# Changing a nanobody's interface with a LexA repressor DNA-binding domain-containing protein

The target, a LexA repressor DNA-binding domain-containing protein from Hyphomicrobiales: MTGGLTHQQADTLRFIQAFITESGGAGPSYDEIKDALGLASKSGVNRLLKALEERGRIRRLPHRARAIEIIRGV

The starting binder, a 122-residue nanobody: QVQLVESGGGLVQAGGSLRLSCAASGLTESIFLMGWFRQAPGKEREFVAAILLSGITNYADSVKGRFTISRDNSKNTQYLQMNSLKPEDTAVYYCAAKARGPGGPGSVTRYWGQGTQVTVSS

Co-folded model of the target and the binder:
Amino acid sequence: MTGGLTHQQADTLRFIQAFITESGGAGPSYDEIKDALGLASKSGVNRLLKALEERGRIRRLPHRARAIEIIRGV
Amino acid sequence: QVQLVESGGGLVQAGGSLRLSCAASGLTESIFLMGWFRQAPGKEREFVAAILLSGITNYADSVKGRFTISRDNSKNTQYLQMNSLKPEDTAVYYCAAKARGPGGPGSVTRYWGQGTQVTVSS
Repeated sequence: MTGGLTHQQADTLRFIQAFITESGGAGPSYDEIKDALGLASKSGVNRLLKALEERGRIRRLPHRARAIEIIRGV
Repeated sequence: QVQLVESGGGLVQAGGSLRLSCAASGLTESIFLMGWFRQAPGKEREFVAAILLSGITNYADSVKGRFTISRDNSKNTQYLQMNSLKPEDTAVYYCAAKARGPGGPGSVTRYWGQGTQVTVSS
């Protein structure tokens, strides 16, 4: 079992996946994630992304815009 | 080129309802995200709601349960149903869209409308 995501973590992953698919491969920006989740600041976004990354669900590429990727088949 | 035109703004009493529309024209086939932002005098523009092609919706906490965003993909038009309006909802409402950019994968272009005034009187 890959463990339970919180509702917010699951919503974040769903949004990221849909955004990448529908944009034709672009990861959402931190501002887009902040807005989509109704968060007041990007610090909350970073915390959520770190949690998803630690769970092996996303990868963040350093120093690149729109650099969030979904990890598939892990 | 994409152009966004808002309509449906106006003056309404507190507790009332308005329905905003935003029609996209031009090279609209690449649009994947549509939404609304608002800006009150002296404040920063803030996110209100957004909708993806898949129909996934997102709302600012301040409007959840009162506002509903929807889209008609065949017309490249989005709607914001605003119920239980409060004086604090008074703002210029801006339609926004994001489209796949011409630079290939990873490219996103953002478009804004000119804004429509919503005024909620007490």

The site comprised target helix residues, notably F15, A18, F19, E22, S23, E32, D35 and A36, and nearby loops carrying A26 and R66. Binder F32 in CDR1 lay against F19, E22 and S23, while CDR2 gathered around E22, with I56 reaching the target's R14. Framework residue F47 met the target's D35, and CDR3 reached its S23, E32 and R66.

All structures and binding effects here were computed predictions, not measurements. Each mutant was compared with the template, the best design up to that point. Changes always refer to the binder, numbered sequentially rather than by an antibody scheme.

## V108->F

V108 in CDR3 rested against the target's R66. Replacing it with phenylalanine was predicted to impair binding severely. The mutant had no reliable placement on the target. Aromatic rings can stack on arginine, but this one may have needed more room than valine left.

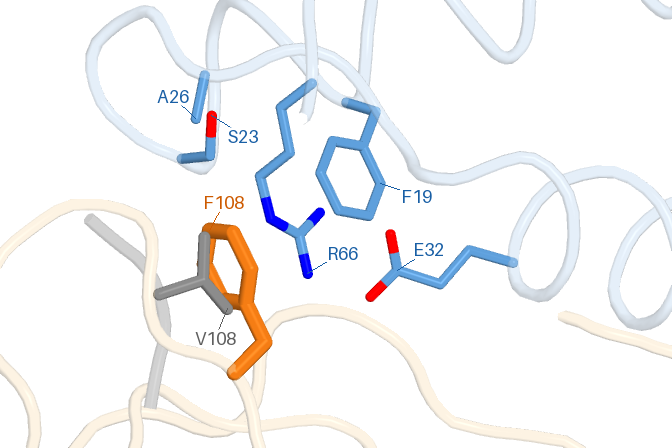
V108->F near target F19, E32 and R66, with the old side chain gray, the new one orange and target residues blue. These views use one predicted model apiece and draw its polar contacts as dashes; the text follows the consensus of the predictions, so the two can differ.

## V108->N

Here the same valine beside target R66 became a small, polar asparagine. The calculation disfavored the change, and the binding arrangement became uncertain. With phenylalanine also losing, the position seemed to prefer a side chain both compact and nonpolar.

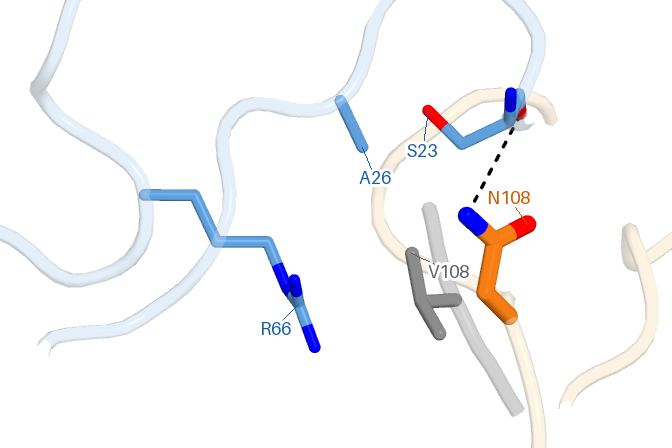
V108->N with target S23, A26 and R66.

## S54->A + V108->T

S54 in CDR2 hydrogen-bonded to target E22 through both backbone and side chain, and V108 touched R66. This pair of changes was expected to reduce affinity greatly. No dependable pose emerged. Alanine removed a hydrogen-bonding hydroxyl and threonine added one at a nonpolar contact, so either could have been responsible.

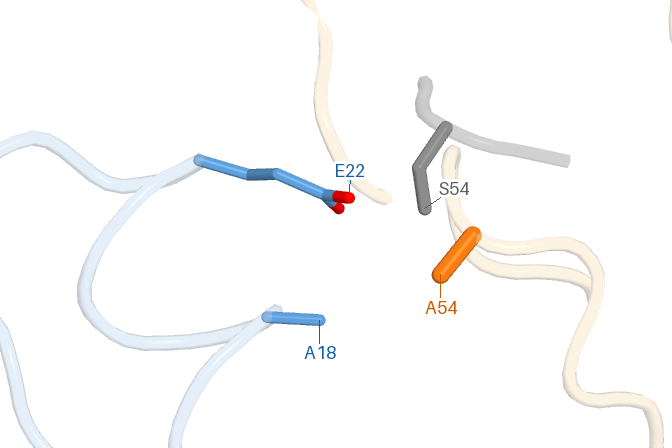
S54->A beside target A18 and E22.

## L52->R + N58->F

In CDR2, L52 lay against target F15, A18 and E22, while N58 touched A36 and hydrogen-bonded to its backbone. The mutant was predicted to destabilize the complex substantially and could not be placed with confidence. Arginine might have paired with E22, but it probably fitted the largely nonpolar patch poorly. The ring at 58 may also have been too bulky.

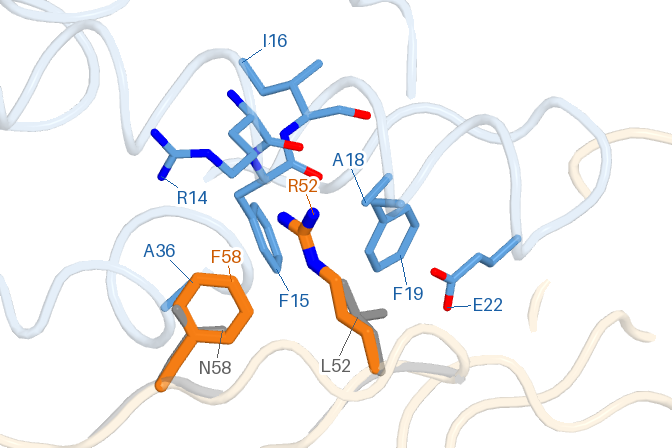
L52->R + N58->F laid onto the template's pose, near target F15, A18, E22 and A36.

## F32->T + L53->F + S54->D

All three binder residues contacted target E22: F32 also covered F19 and S23, and L53 and S54 supplied hydrogen bonds. Diminished binding was predicted, with the pose left unresolved. Threonine offered less covering surface, and aspartate put a negative charge beside a glutamate, though neither effect was isolated.

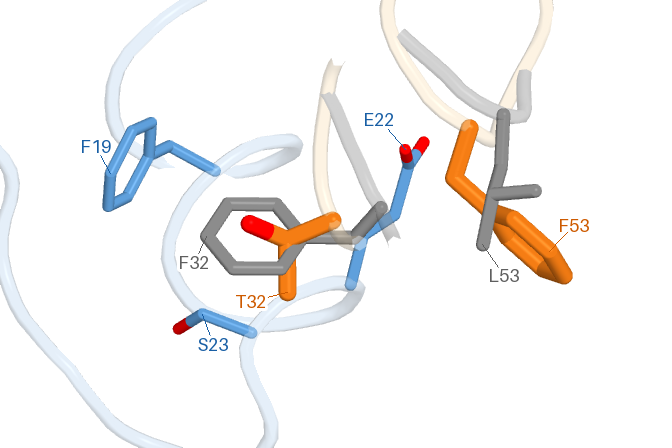
F32->T + L53->F laid onto the template's pose, with target F19, E22 and S23.

## F32->L + L53->D + V108->L

These changes affected F32's contact with target F19, E22 and S23, L53's with E22, and V108's with R66. The calculation strongly disfavored the combination and gave no trustworthy complex. Aspartate may have repelled E22, and the leucines, although nonpolar, may have had the wrong shapes.

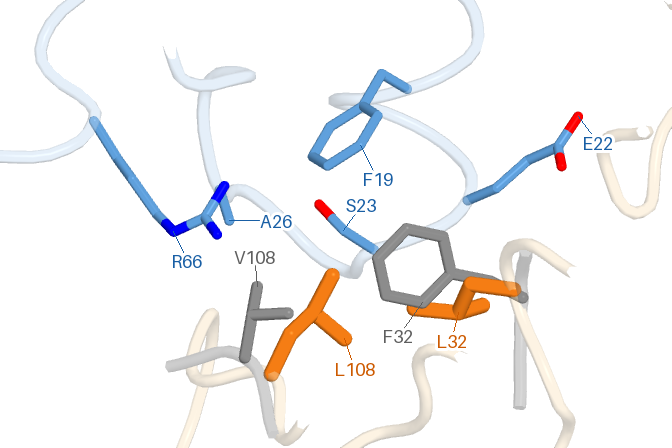
F32->L + V108->L laid onto the template's pose, near target F19, S23 and R66.

## L33->Y + G106->R + T109->E

L33 in CDR1 only grazed target F19. In CDR3, G106 brushed target G24, G25, A26 and R66, and T109 had no lasting contact. Together the changes were predicted to improve binding, and the mutant became the template.

R106 formed a salt bridge with target E69 and lay against A67, despite approaching the positive R64. Binder P105 gained a backbone-to-backbone hydrogen bond with target A26. Y33 still only grazed F19, and E109 made no stable contact. Arginine's reach to an unused acidic partner was the likeliest explanation, though it was not tested alone.

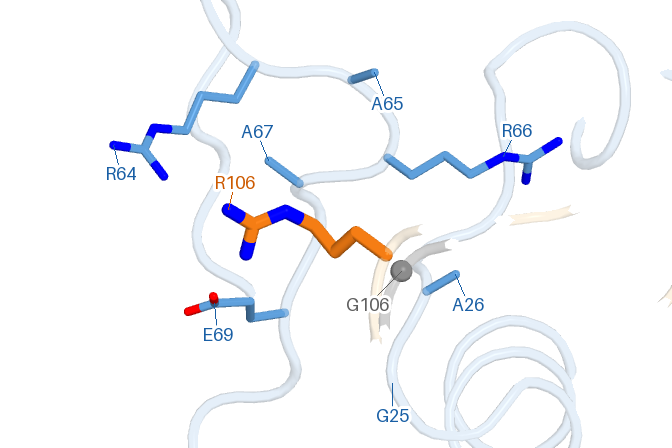
G106->R among target A26, R64, A67 and E69.

## L52->Y + N58->S

In the new template, L52 touched target F15, and N58 still hydrogen-bonded to the backbone of A36. A large drop in affinity was expected for this mutant, whose placement was unreliable. Tyrosine, like arginine earlier, may have been too large for position 52, but both came with a change at 58.

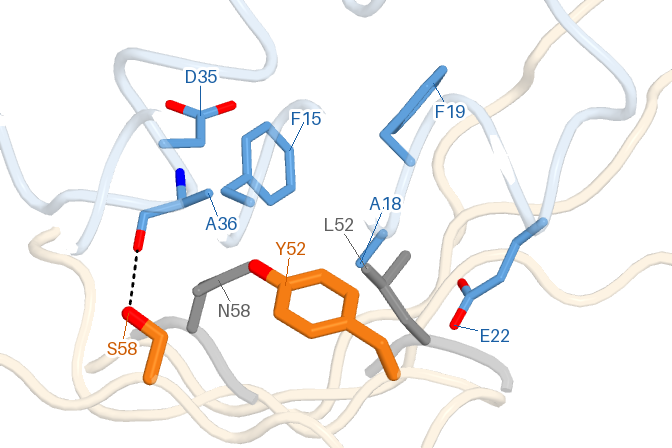
L52->Y + N58->S near target F15, A18, F19 and A36.

## R110->D

R110 in CDR3 had no persistent contact with the target. Reversing its charge was predicted to stabilize the complex, so D110 joined the template. The aspartate lay within range of the target's like-charged E32, and binder K98 gained a contact with F19. The contacts did not readily explain the gain; an indirect effect on CDR3 was possible.

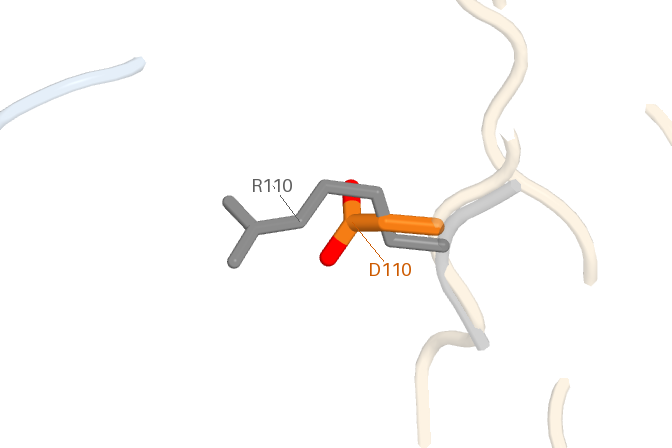
R110->D, with no target residue close enough to be drawn.

## K98->E

K98 in CDR3 formed a salt bridge with target E32, touched F19 and sat near the positive R66. This charge reversal was predicted to diminish binding sharply. No convincing pose remained. Glutamate presumably turned attraction to E32 into repulsion, outweighing any benefit near R66.

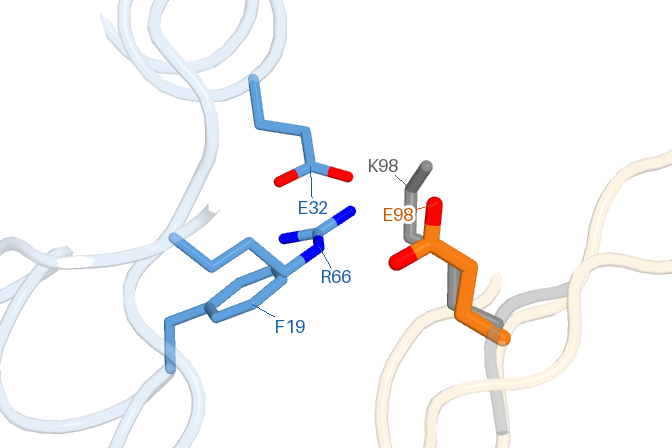
K98->E laid onto the template's pose, with target F19, E32 and R66.

## F32->I + Y33->W + L53->M

F32 covered target F19, E22 and S23, Y33 skimmed F19, and L53 touched E22 and bonded to it through the backbone. The mutant was strongly disfavored by the calculation.

I32 kept the same partners, but W33 had no regular contact, and M53 touched E22 without the hydrogen bond. Binder L52 also lost target A18, and K98 lost F19. Since a side-chain swap cost a backbone bond, the loops had probably shifted, loosening the fit.

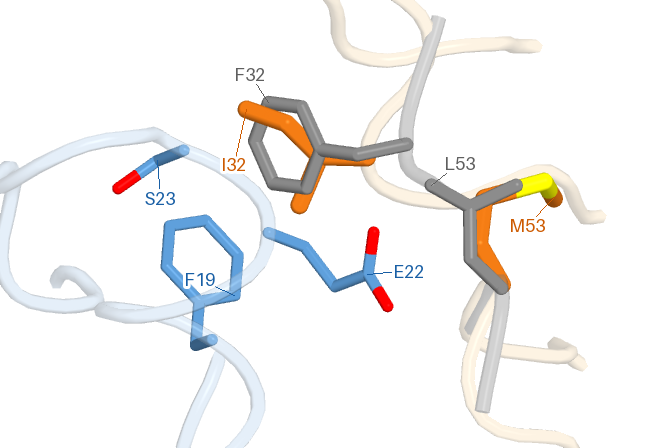
F32->I + L53->M against target F19, E22 and S23.

## F32->Y + S54->M + S107->F

F32 lay on target F19, E22 and S23, S54 bonded to E22, and S107 in CDR3 had no consistent partner. These changes were predicted to impair binding heavily, leaving the arrangement undetermined. Methionine could not replace serine's side-chain hydrogen bond, although either new aromatic residue might also have contributed.

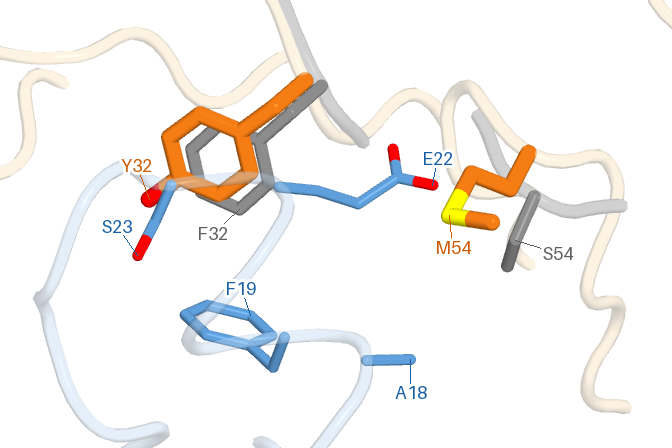
F32->Y + S54->M with target A18, F19, E22 and S23.

## Y33->M + R106->W

Y33 lightly touched target F19, while R106 contacted A67 and paired with E69. Affinity was expected to fall. M33 now packed against target F15 and F19, and W106 against G25 and A26, but the salt bridge was gone. The added packing apparently did not make up for the lost charge pair.

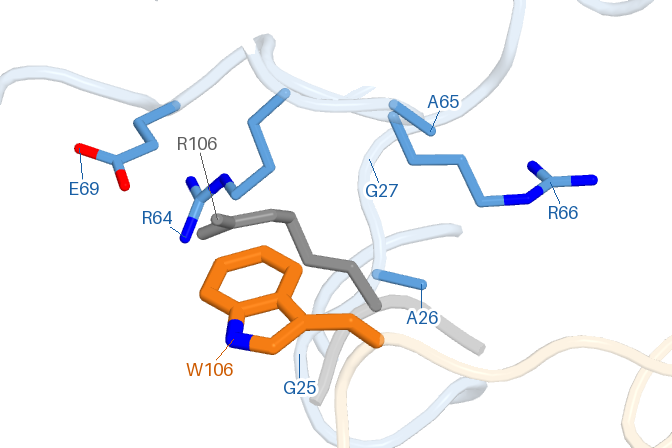
R106->W near target G25, A26, R64 and E69.

## Y33->F + R100->K

Y33 made only glancing contact with target F19, and R100 in CDR3 touched S23 and hydrogen-bonded to the backbone of E22. Though conservative, the changes were predicted to destabilize the complex. F33 still grazed F19, and K100 kept S23 but lost the hydrogen bond. Lysine's shorter reach or the missing tyrosine hydroxyl could have mattered.

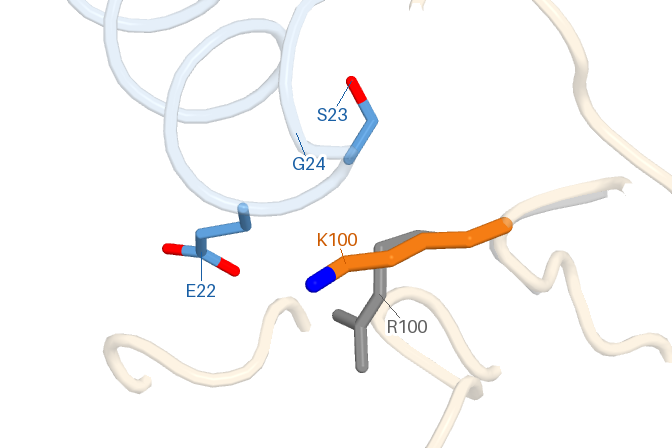
R100->K beside target E22, S23 and G24.

## S54->I

This mutant changed only the serine that bonded twice to target E22. The calculation disfavored it by a wide margin and found no secure pose. Isoleucine brought branched, nonpolar bulk in place of a hydroxyl, suggesting that E22 needed a small hydrogen-bond donor here.

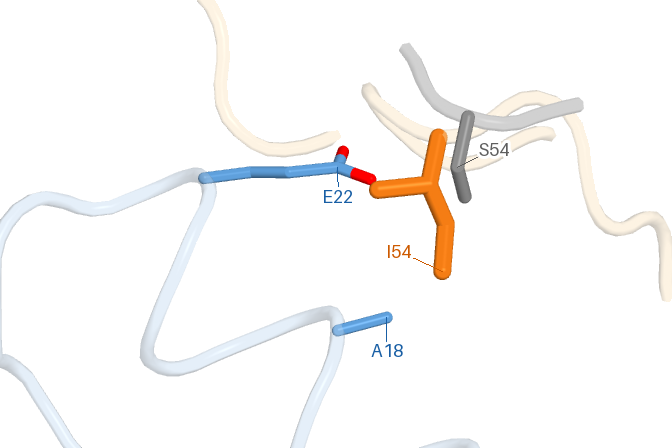
S54->I laid onto the template's pose, with target A18 and E22.

## F32->Q + S54->N

Two amides replaced F32, which covered target F19, E22 and S23, and S54, the partner of E22. Binding was predicted to diminish greatly, and the pose was doubtful. Asparagine can donate hydrogen bonds but perhaps lacked serine's geometry, while glutamine gave up the aromatic surface against F19.

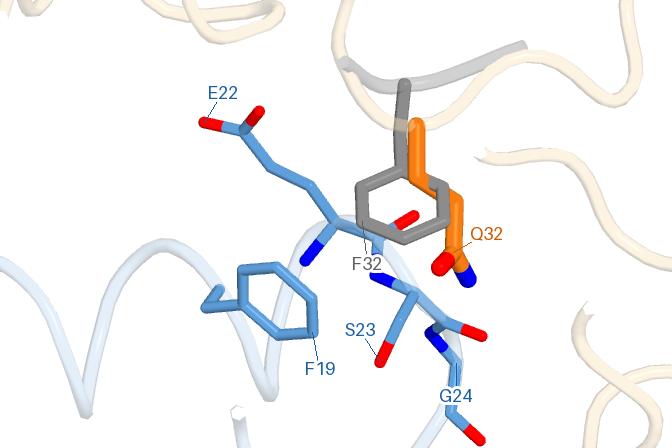
F32->Q laid onto the template's pose, near target F19, E22 and S23.

## F32->L + L52->V + V108->T

The original residues touched three target patches: F32 met F19, E22 and S23, L52 met F15 and A18, and V108 met R66. The mutant was expected to reduce affinity markedly and had no well-defined placement. Smaller side chains at 32 and 52 may have left gaps, and threonine again made 108 more polar.

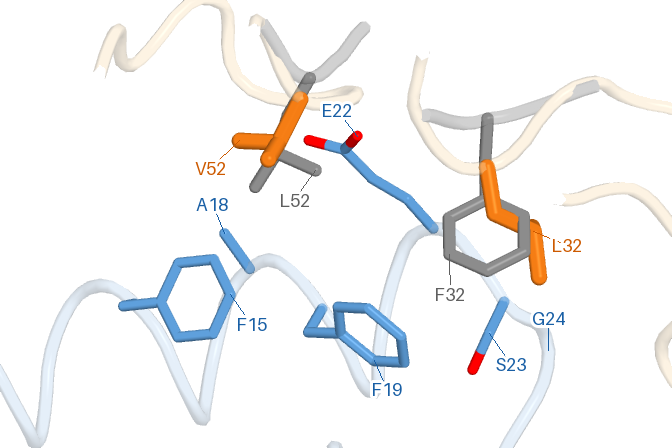
L52->V + F32->L laid onto the template's pose, with target F15, A18, F19 and S23.

## N58->G + G101->S

N58 touched target A36 and bonded to its backbone, whereas G101 in CDR3 had no sustained contact. The pair was predicted to boost binding, and both changes were kept.

G58 merely brushed target D35 and A36, and S101 remained without a steady partner. Binder L52 gained target F19, while K98 lost F19 and R106 lost A67. The bond to A36 was thus dispensable here. Glycine may have let CDR2 settle closer, or serine may have steadied CDR3, but the contacts did not settle which.

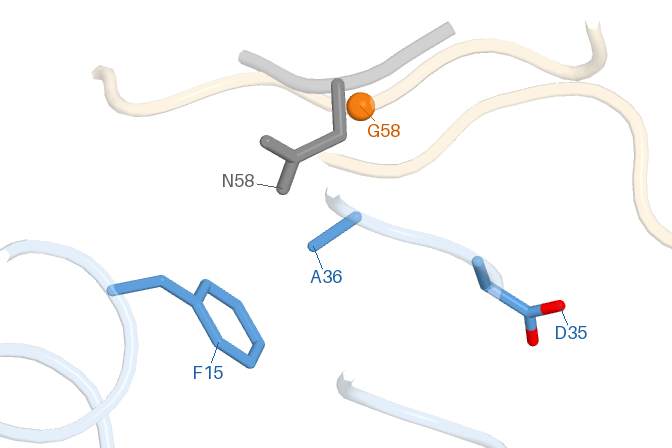
N58->G near target F15, D35 and A36.

## What the predictions favored for this target

That last mutant was the best overall, with a confidently modelled interface and far better predicted binding than the start. It carried L33->Y + N58->G + G101->S + G106->R + T109->E + R110->D.

The final sequence: QVQLVESGGGLVQAGGSLRLSCAASGLTESIFYMGWFRQAPGKEREFVAAILLSGITGYADSVKGRFTISRDNSKNTQYLQMNSLKPEDTAVYYCAAKARSPGGPRSVEDYWGQGTQVTVSS

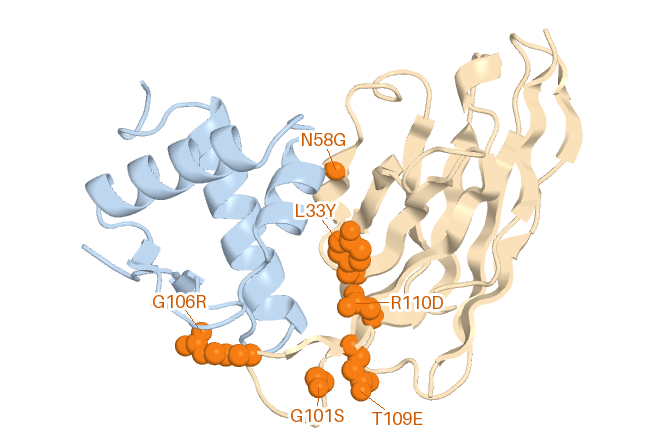
The final complex, with the target pale blue, the binder pale orange and side chains that differ from the start as orange spheres.

The predictions favored nonpolar cover for the target helix bearing F15, A18 and F19, supplied by binder F32 and L52. Every mutant altering either fared worse, though always with other changes. Target E22 was best served by the backbones of L53 and S54 and by serine's small hydroxyl.

In CDR3, the favored pattern was positive side chains at 98 and 106, pairing with target E32 and E69, and a compact valine at 108 against R66. The final R106 also bonded to the backbone of R66, and P105 to that of A26. R100 stayed against S23, although its bond to E22 was absent from the final model. F47 and I56 contacted target D35 and R14 but were never varied.

The calculations argued against an acid at 98, a bulky nonpolar group at 54, and an aromatic or polar residue at 108, and less directly against acids at 53 and 54. They favored keeping this core intact and changing its edges, where aspartate at 110 and the paired changes at 58 and 101 gave predicted gains.